The target is the CRISPR-associated endoribonuclease Cas2 from the Patescibacteria group. Its site is a mostly helical surface where nonpolar side chains lie among charged ones, and the binder is a helical miniprotein of 69 residues. All structures and outcomes described here are predictions from a model; none was measured.

Target sequence: MKRNEIGEKILSGLCDLFSTAEIIFSRDSLWKKMQRLGGAPDRRSFMRSFNSLQRSGFWRLSKKGSYQLTTKGIAKLERLGFSRSIKKQKWDGLWRIIIFDISEDKKAAREALRQKLKRFGFYHLQKSVFVLPYDCEKEIAALADFFEANDSIEYITAKTLGNKEREIKDFFNL

Starting binder: FDPNNPYARQLRRVRREVMERGKKAGMTEKDASTLLYYILFGVNKDAVEEIKKKYTNPEAEELFAIFED

Each design is compared with its parent, the best binder so far. The first makes the replacement T34I in the binder's second helix, where Thr34 has no stable contact with the target. It is superior by the score and becomes the parent. Ile34 only grazes target Ala108. A nonpolar side chain may suit that neighbor, or isoleucine may favor the helix more than threonine does, but so light a contact explains little.

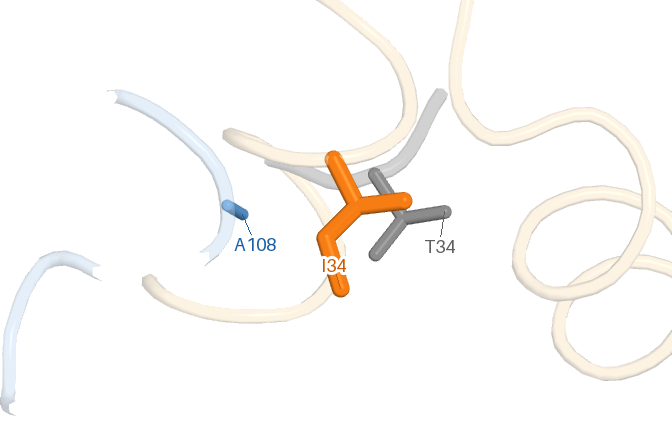
T34I near target Ala108, with the old side chain in gray, the new one in orange and target residues in blue. The close-ups each come from a single predicted structure, whose polar contacts are dashed; the discussion ignores those that don't recur across predictions.

I39H and L40V come together in the same helix. The backbone of Ile39 hydrogen-bonds to target Arg79, while Leu40 rests against target Ala75, Glu78 and Phe146. The score rates the pair inferior, so the parent stays. His39 keeps the backbone bond, but the shorter Val40 reaches only Glu78. Either the lost packing or a poor fit of the histidine ring could be responsible.

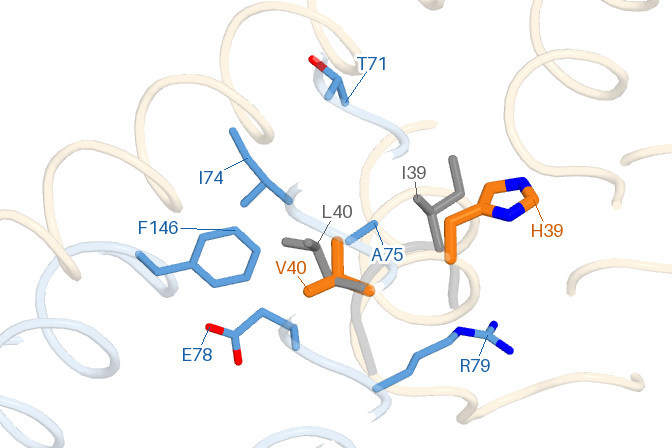
L40V and I39H with target Ala75, Glu78, Arg79 and Phe146.

The next design combines L11I, E17D and Y38D. In the binder's first helix, Leu11 lies against target Ala142 and Phe146, and Glu17 hydrogen-bonds to target Thr71. In the second, Tyr38 bonds through its backbone to target Arg79. This design is far inferior and is dropped. Both aspartates preserve those hydrogen bonds, but Ile11 loses Ala142, and the binder also loses its Asn5 bond to target Lys138 and its Leu40 contact with target Ala75. Aspartate is a poor helix former, which may add to the cost, though no single replacement can be blamed.

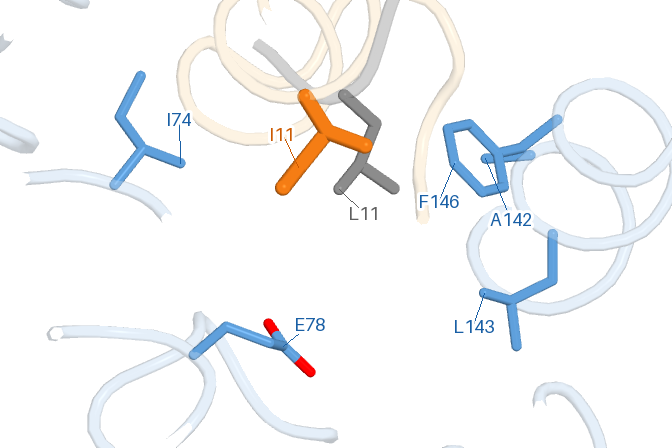
L11I with target Ala142, Leu143 and Phe146.

L40E and N44A alter the leucine that meets target Ala75, Glu78 and Phe146, and a loop asparagine that brushes target Ala108 and Glu111. By the score the design is about level with the parent, which is kept. Glu40 makes only glancing contacts and Ala44 no lasting ones. Binder Ile39 now lies against target Thr71 and Ala75, and binder Pro6 against target Ala21, perhaps compensating. Leucine's packing at position 40 thus seems dispensable in this setting.

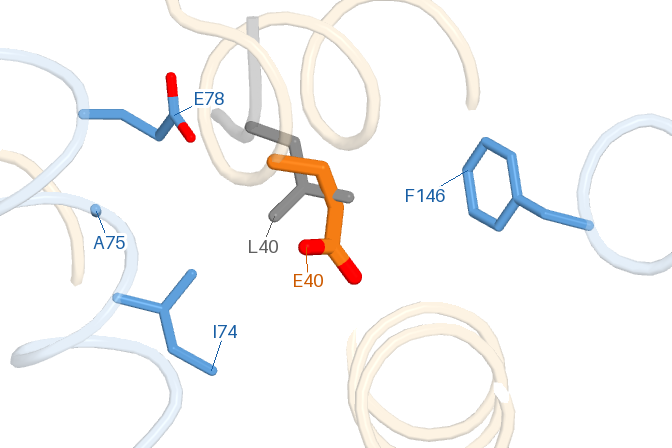
L40E with target Ile74, Ala75, Glu78 and Phe146.

F1E is paired with I39G. The binder's terminal Phe1 sits on target Ile140, Ala141 and Tyr155, and Ile39 offers its backbone to target Arg79. The result is superior, and both replacements are carried forward. Glu1 has no persistent contact, while Gly39 retains the backbone bond. Binder Leu40 gains a backbone bond to target Arg119, and binder Ile66 and Phe67 settle against target Thr71. Removing the side chain at 39 may let the binder seat differently, although its effect cannot be separated from that of F1E.

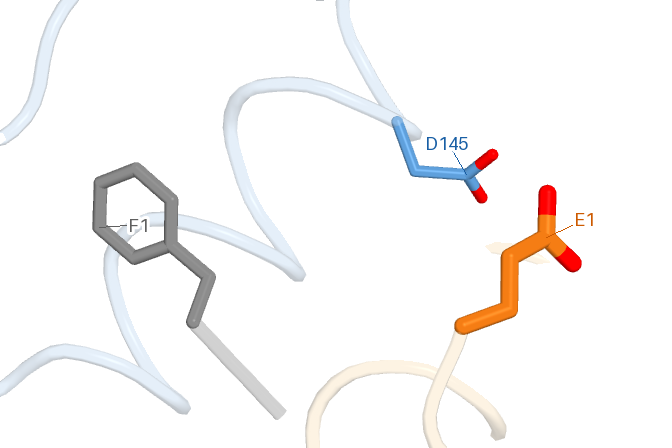
F1E near target Asp145, with the old binder laid onto the new pose.

N5D changes the loop just before the first helix, where Asn5 hydrogen-bonds to the backbone of target Lys138. This design proves superior by the score and takes over as parent. Asp5 forms a salt bridge with target Arg84, and binder Leu40 regains contact with target Glu78. The likely benefit is a negative charge facing the arginine with almost no change in size. Aspartate also suits the start of a helix.

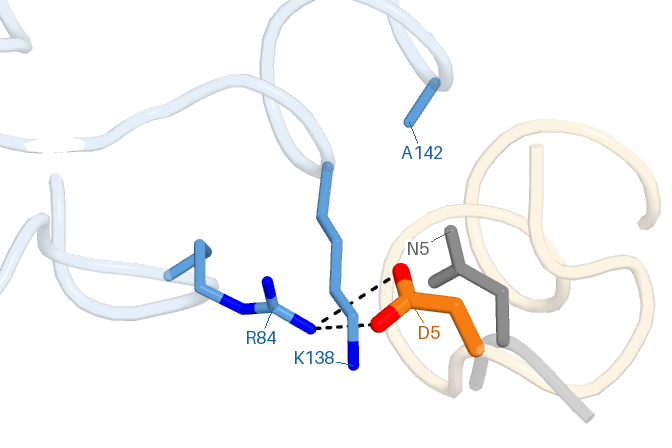
N5D with target Arg84, Lys138 and Ala142.

A8G, I34V and F41G each shrink a side chain. Ala8 lies on target Ala142, and Ile34 skims target Ala108. Phe41 is set among target Ala112, Lys116, Phe146 and Phe147, with a backbone bond to target Arg119. The score is essentially unchanged, and the parent stands. Gly8 and Val34 touch their partners lightly, Gly41 keeps only the backbone bond, and the Asp5 salt bridge disappears. New packing of binder Tyr7 and Leu11 against target Leu143 may offset these losses.

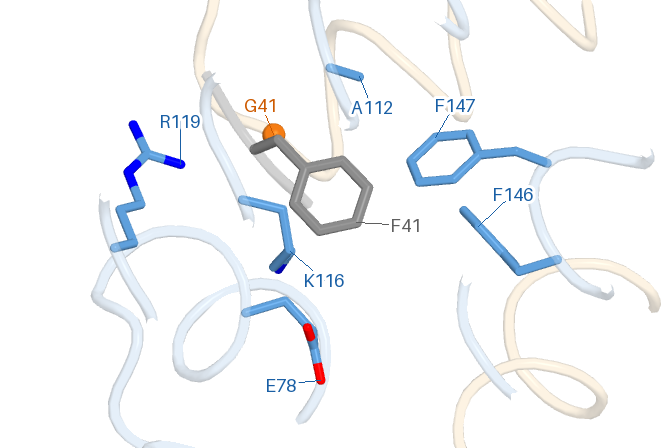
F41G with target Ala112, Lys116, Arg119, Phe146 and Phe147.

Another design carries A8F, R12M and F41Y. Ala8 and Phe41 have the contacts just described, and Arg12 forms a salt bridge with target Asp145. It scores on a par with the parent and is not adopted. Phe8 spreads over target Phe120, Glu139, Ala142 and Leu143, and Met12 trades the salt bridge for contact with target Phe146. Tyr41 keeps the backbone bond but, like binder Tyr37, leaves Phe146. Gains and losses may cancel, and positions 8 and 41 appear to accept very different sizes.

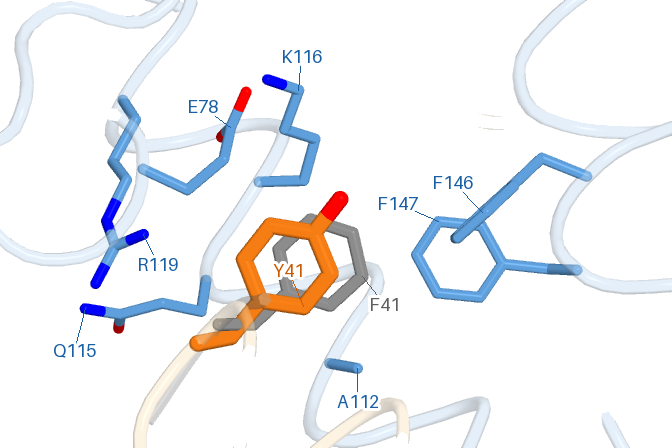
F41Y with target Ala112, Gln115, Lys116, Arg119 and Phe147.

G39R, F41G and F67Q act on the glycine bonded to target Arg79, the ring beside target Phe146 and Phe147, and a fourth-helix phenylalanine resting on target Thr71 and Ala75. The design is far inferior by the score and is discarded. The model cannot place it reliably, so no new contacts can be read. Since F41G was tolerated in other company, suspicion falls on the lost Phe67 ring or on Arg39, which would bring bulk and positive charge close to target Arg79.

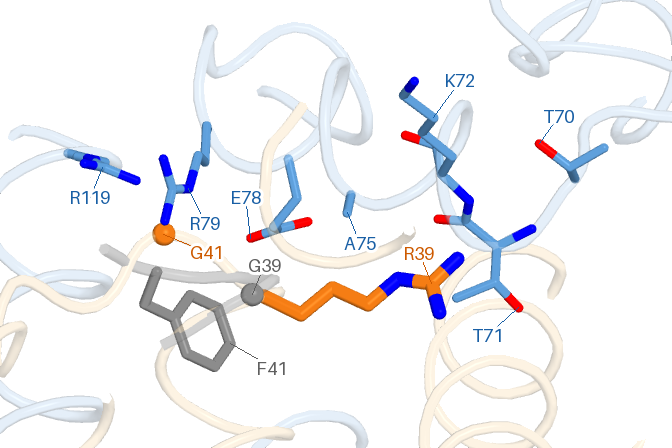
F41G and G39R with target Ala75, Arg79 and Arg119, the variant laid onto the parent's pose.

L36F, G39L and N44V follow. Leu36 contacts target Phe146, Gly39 bonds to target Arg79, and Asn44 touches target Ala108 and hydrogen-bonds to its backbone. The score finds this combination far inferior, leaving the parent in place. Its position on the target is too uncertain to interpret. Crowding at 36 or 39 is plausible, as is the loss of the asparagine's bond, though earlier parents did accommodate isoleucine at 39.

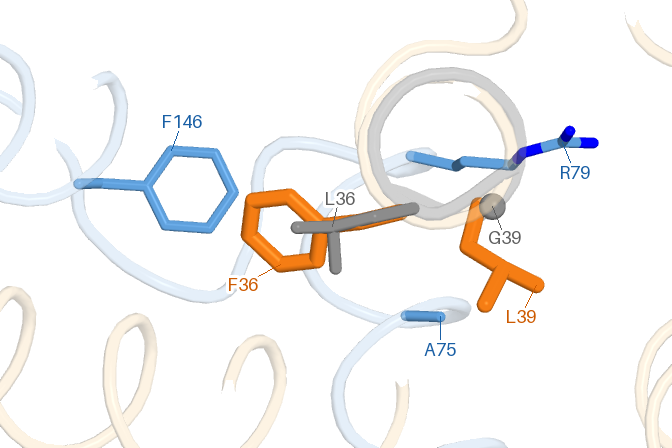
G39L and L36F with target Ala75, Arg79 and Phe146, the variant laid onto the parent's pose.

E1Q, G42F and I66E are spread along the binder. Glu1 sits near the like charge of target Asp145, the loop residue Gly42 scarcely reaches target Arg79, and Ile66 lies on target Thr71 and Lys72. Together they are superior, giving a new parent. Gln1 removes the like-charge pairing, Phe42 lies against Arg79, and Glu66 keeps both contacts while adding a hydrogen bond to the Lys72 backbone. Binder Glu17 also gains a salt bridge with target Arg60. Aromatic rings pair well with arginine, and each replacement could contribute, but the credit belongs to the set.

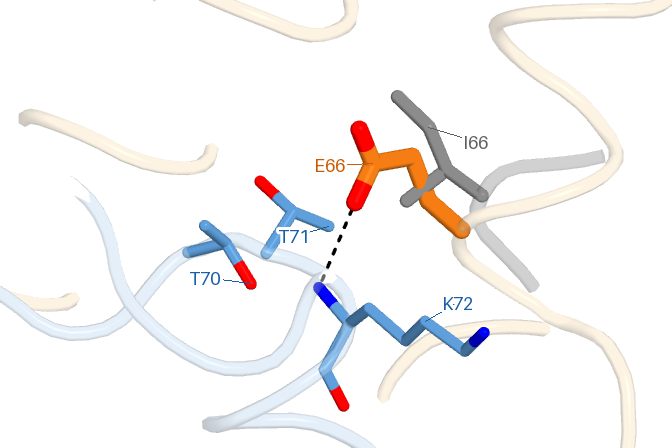
I66E with target Thr70, Thr71 and Lys72.

E17D now appears alone, shortening the glutamate that links to target Arg60 and Thr71. The score hardly moves, and Glu17 is retained. Asp17 holds the Thr71 hydrogen bond but loses the salt bridge, which suggests that the bridge adds little. It also makes L11I or Y38D the likelier source of the earlier large drop, although the parent was different then.

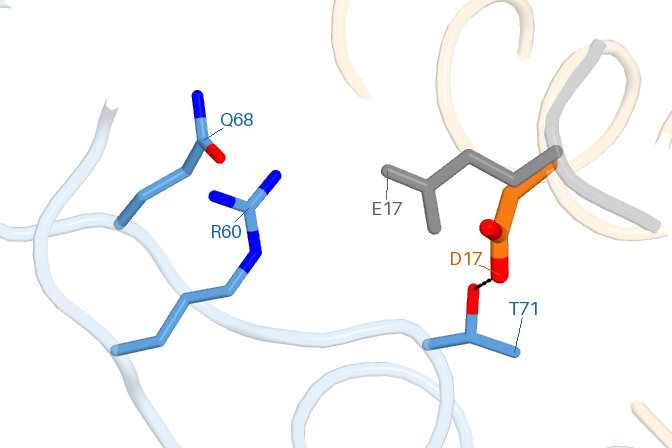
E17D with target Arg60, Gln68 and Thr71.

R13I comes with A65G. Arg13 lies against target Gln68 and bonds to the backbone of target Leu69, but is near the positive target Arg60. Ala65 just brushes target Lys72. Neither superior nor inferior, the design leaves the parent as it is. Ile13 makes no lasting contact, and Gly65 still brushes Lys72. Relief of charge repulsion may balance the contacts given up.

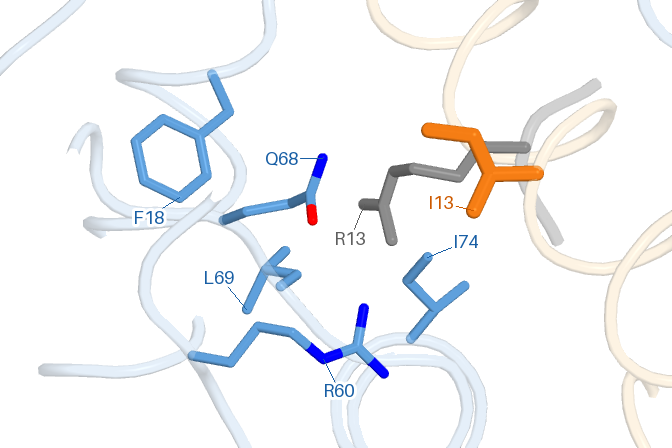
R13I with target Arg60, Gln68 and Leu69.

L36E and G39M replace the leucine on target Phe146 and the glycine that now only skims target Arg79. The outcome is far inferior, and neither is kept. Glu36 still meets Phe146, Met39 grazes target Ala75 and Arg79, and binder Ala8 and Leu11 lose target Ala142. A charge against an aromatic ring is probably costly, and added bulk at 39 may shift the binder.

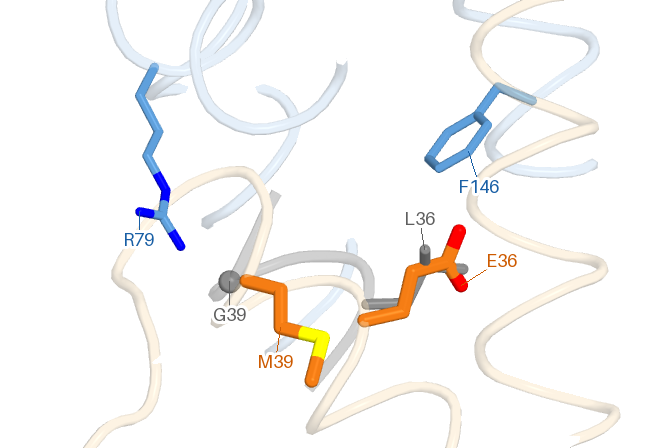
L36E and G39M with target Arg79 and Phe146.

R9K changes a first-helix arginine that has no stable partner on the target. Design and parent are comparable by the score, so Arg9 remains. Lys9 finds no partner either, as might be expected when one long, positive side chain replaces another outside the contacts.

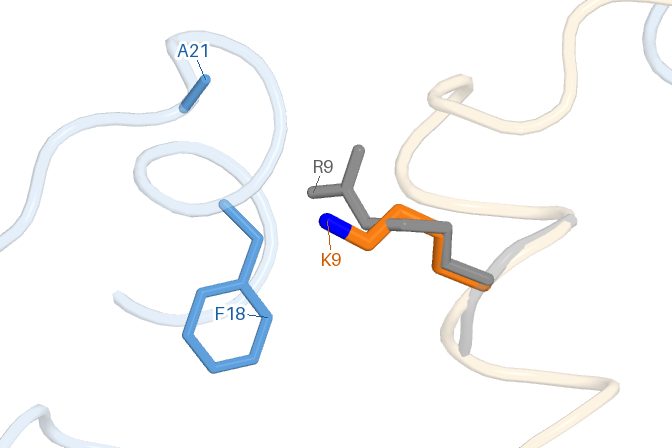
R9K near target Phe18 and Ala21.

The best design overall is the one that introduced E1Q, G42F and I66E. Relative to the start it carries F1Q, N5D, T34I, I39G, G42F and I66E. It is far superior by the score, and its interface is predicted with confidence.

Final binder: QDPNDPYARQLRRVRREVMERGKKAGMTEKDASILLYYGLFFVNKDAVEEIKKKYTNPEAEELFAEFED

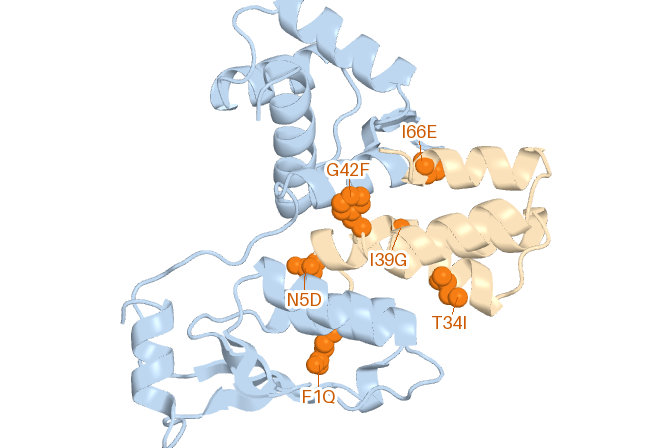
The whole final complex, with the target in pale blue, the binder in pale orange and the side chains that differ from the start as orange spheres.

The predictions favor a binder that covers target Phe146 and its neighbors Ala142 and Phe147 with nonpolar and aromatic side chains, here Leu11, Leu36, Tyr37, Leu40 and Phe41, although 40 and 41 tolerate substitution. Binder Arg15 borders this patch, pairing with target Glu148, and binder Val14 covers target Ile74. The replacements supported on their own are aspartate at 5, facing target Arg84, and isoleucine at 34. Neutral glutamine at 1, phenylalanine at 42 against target Arg79 and glutamate at 66 beside target Lys72 are favored as a group. Binder positions 9, 13 and 17 appear more forgiving.

The predictions argue against putting a large side chain back at binder position 39: every design that replaced Gly39 was far inferior, though each carried other replacements too. With the same caveat, they disfavor phenylalanine or glutamate at 36, and isoleucine at 11 combined with aspartate at 38.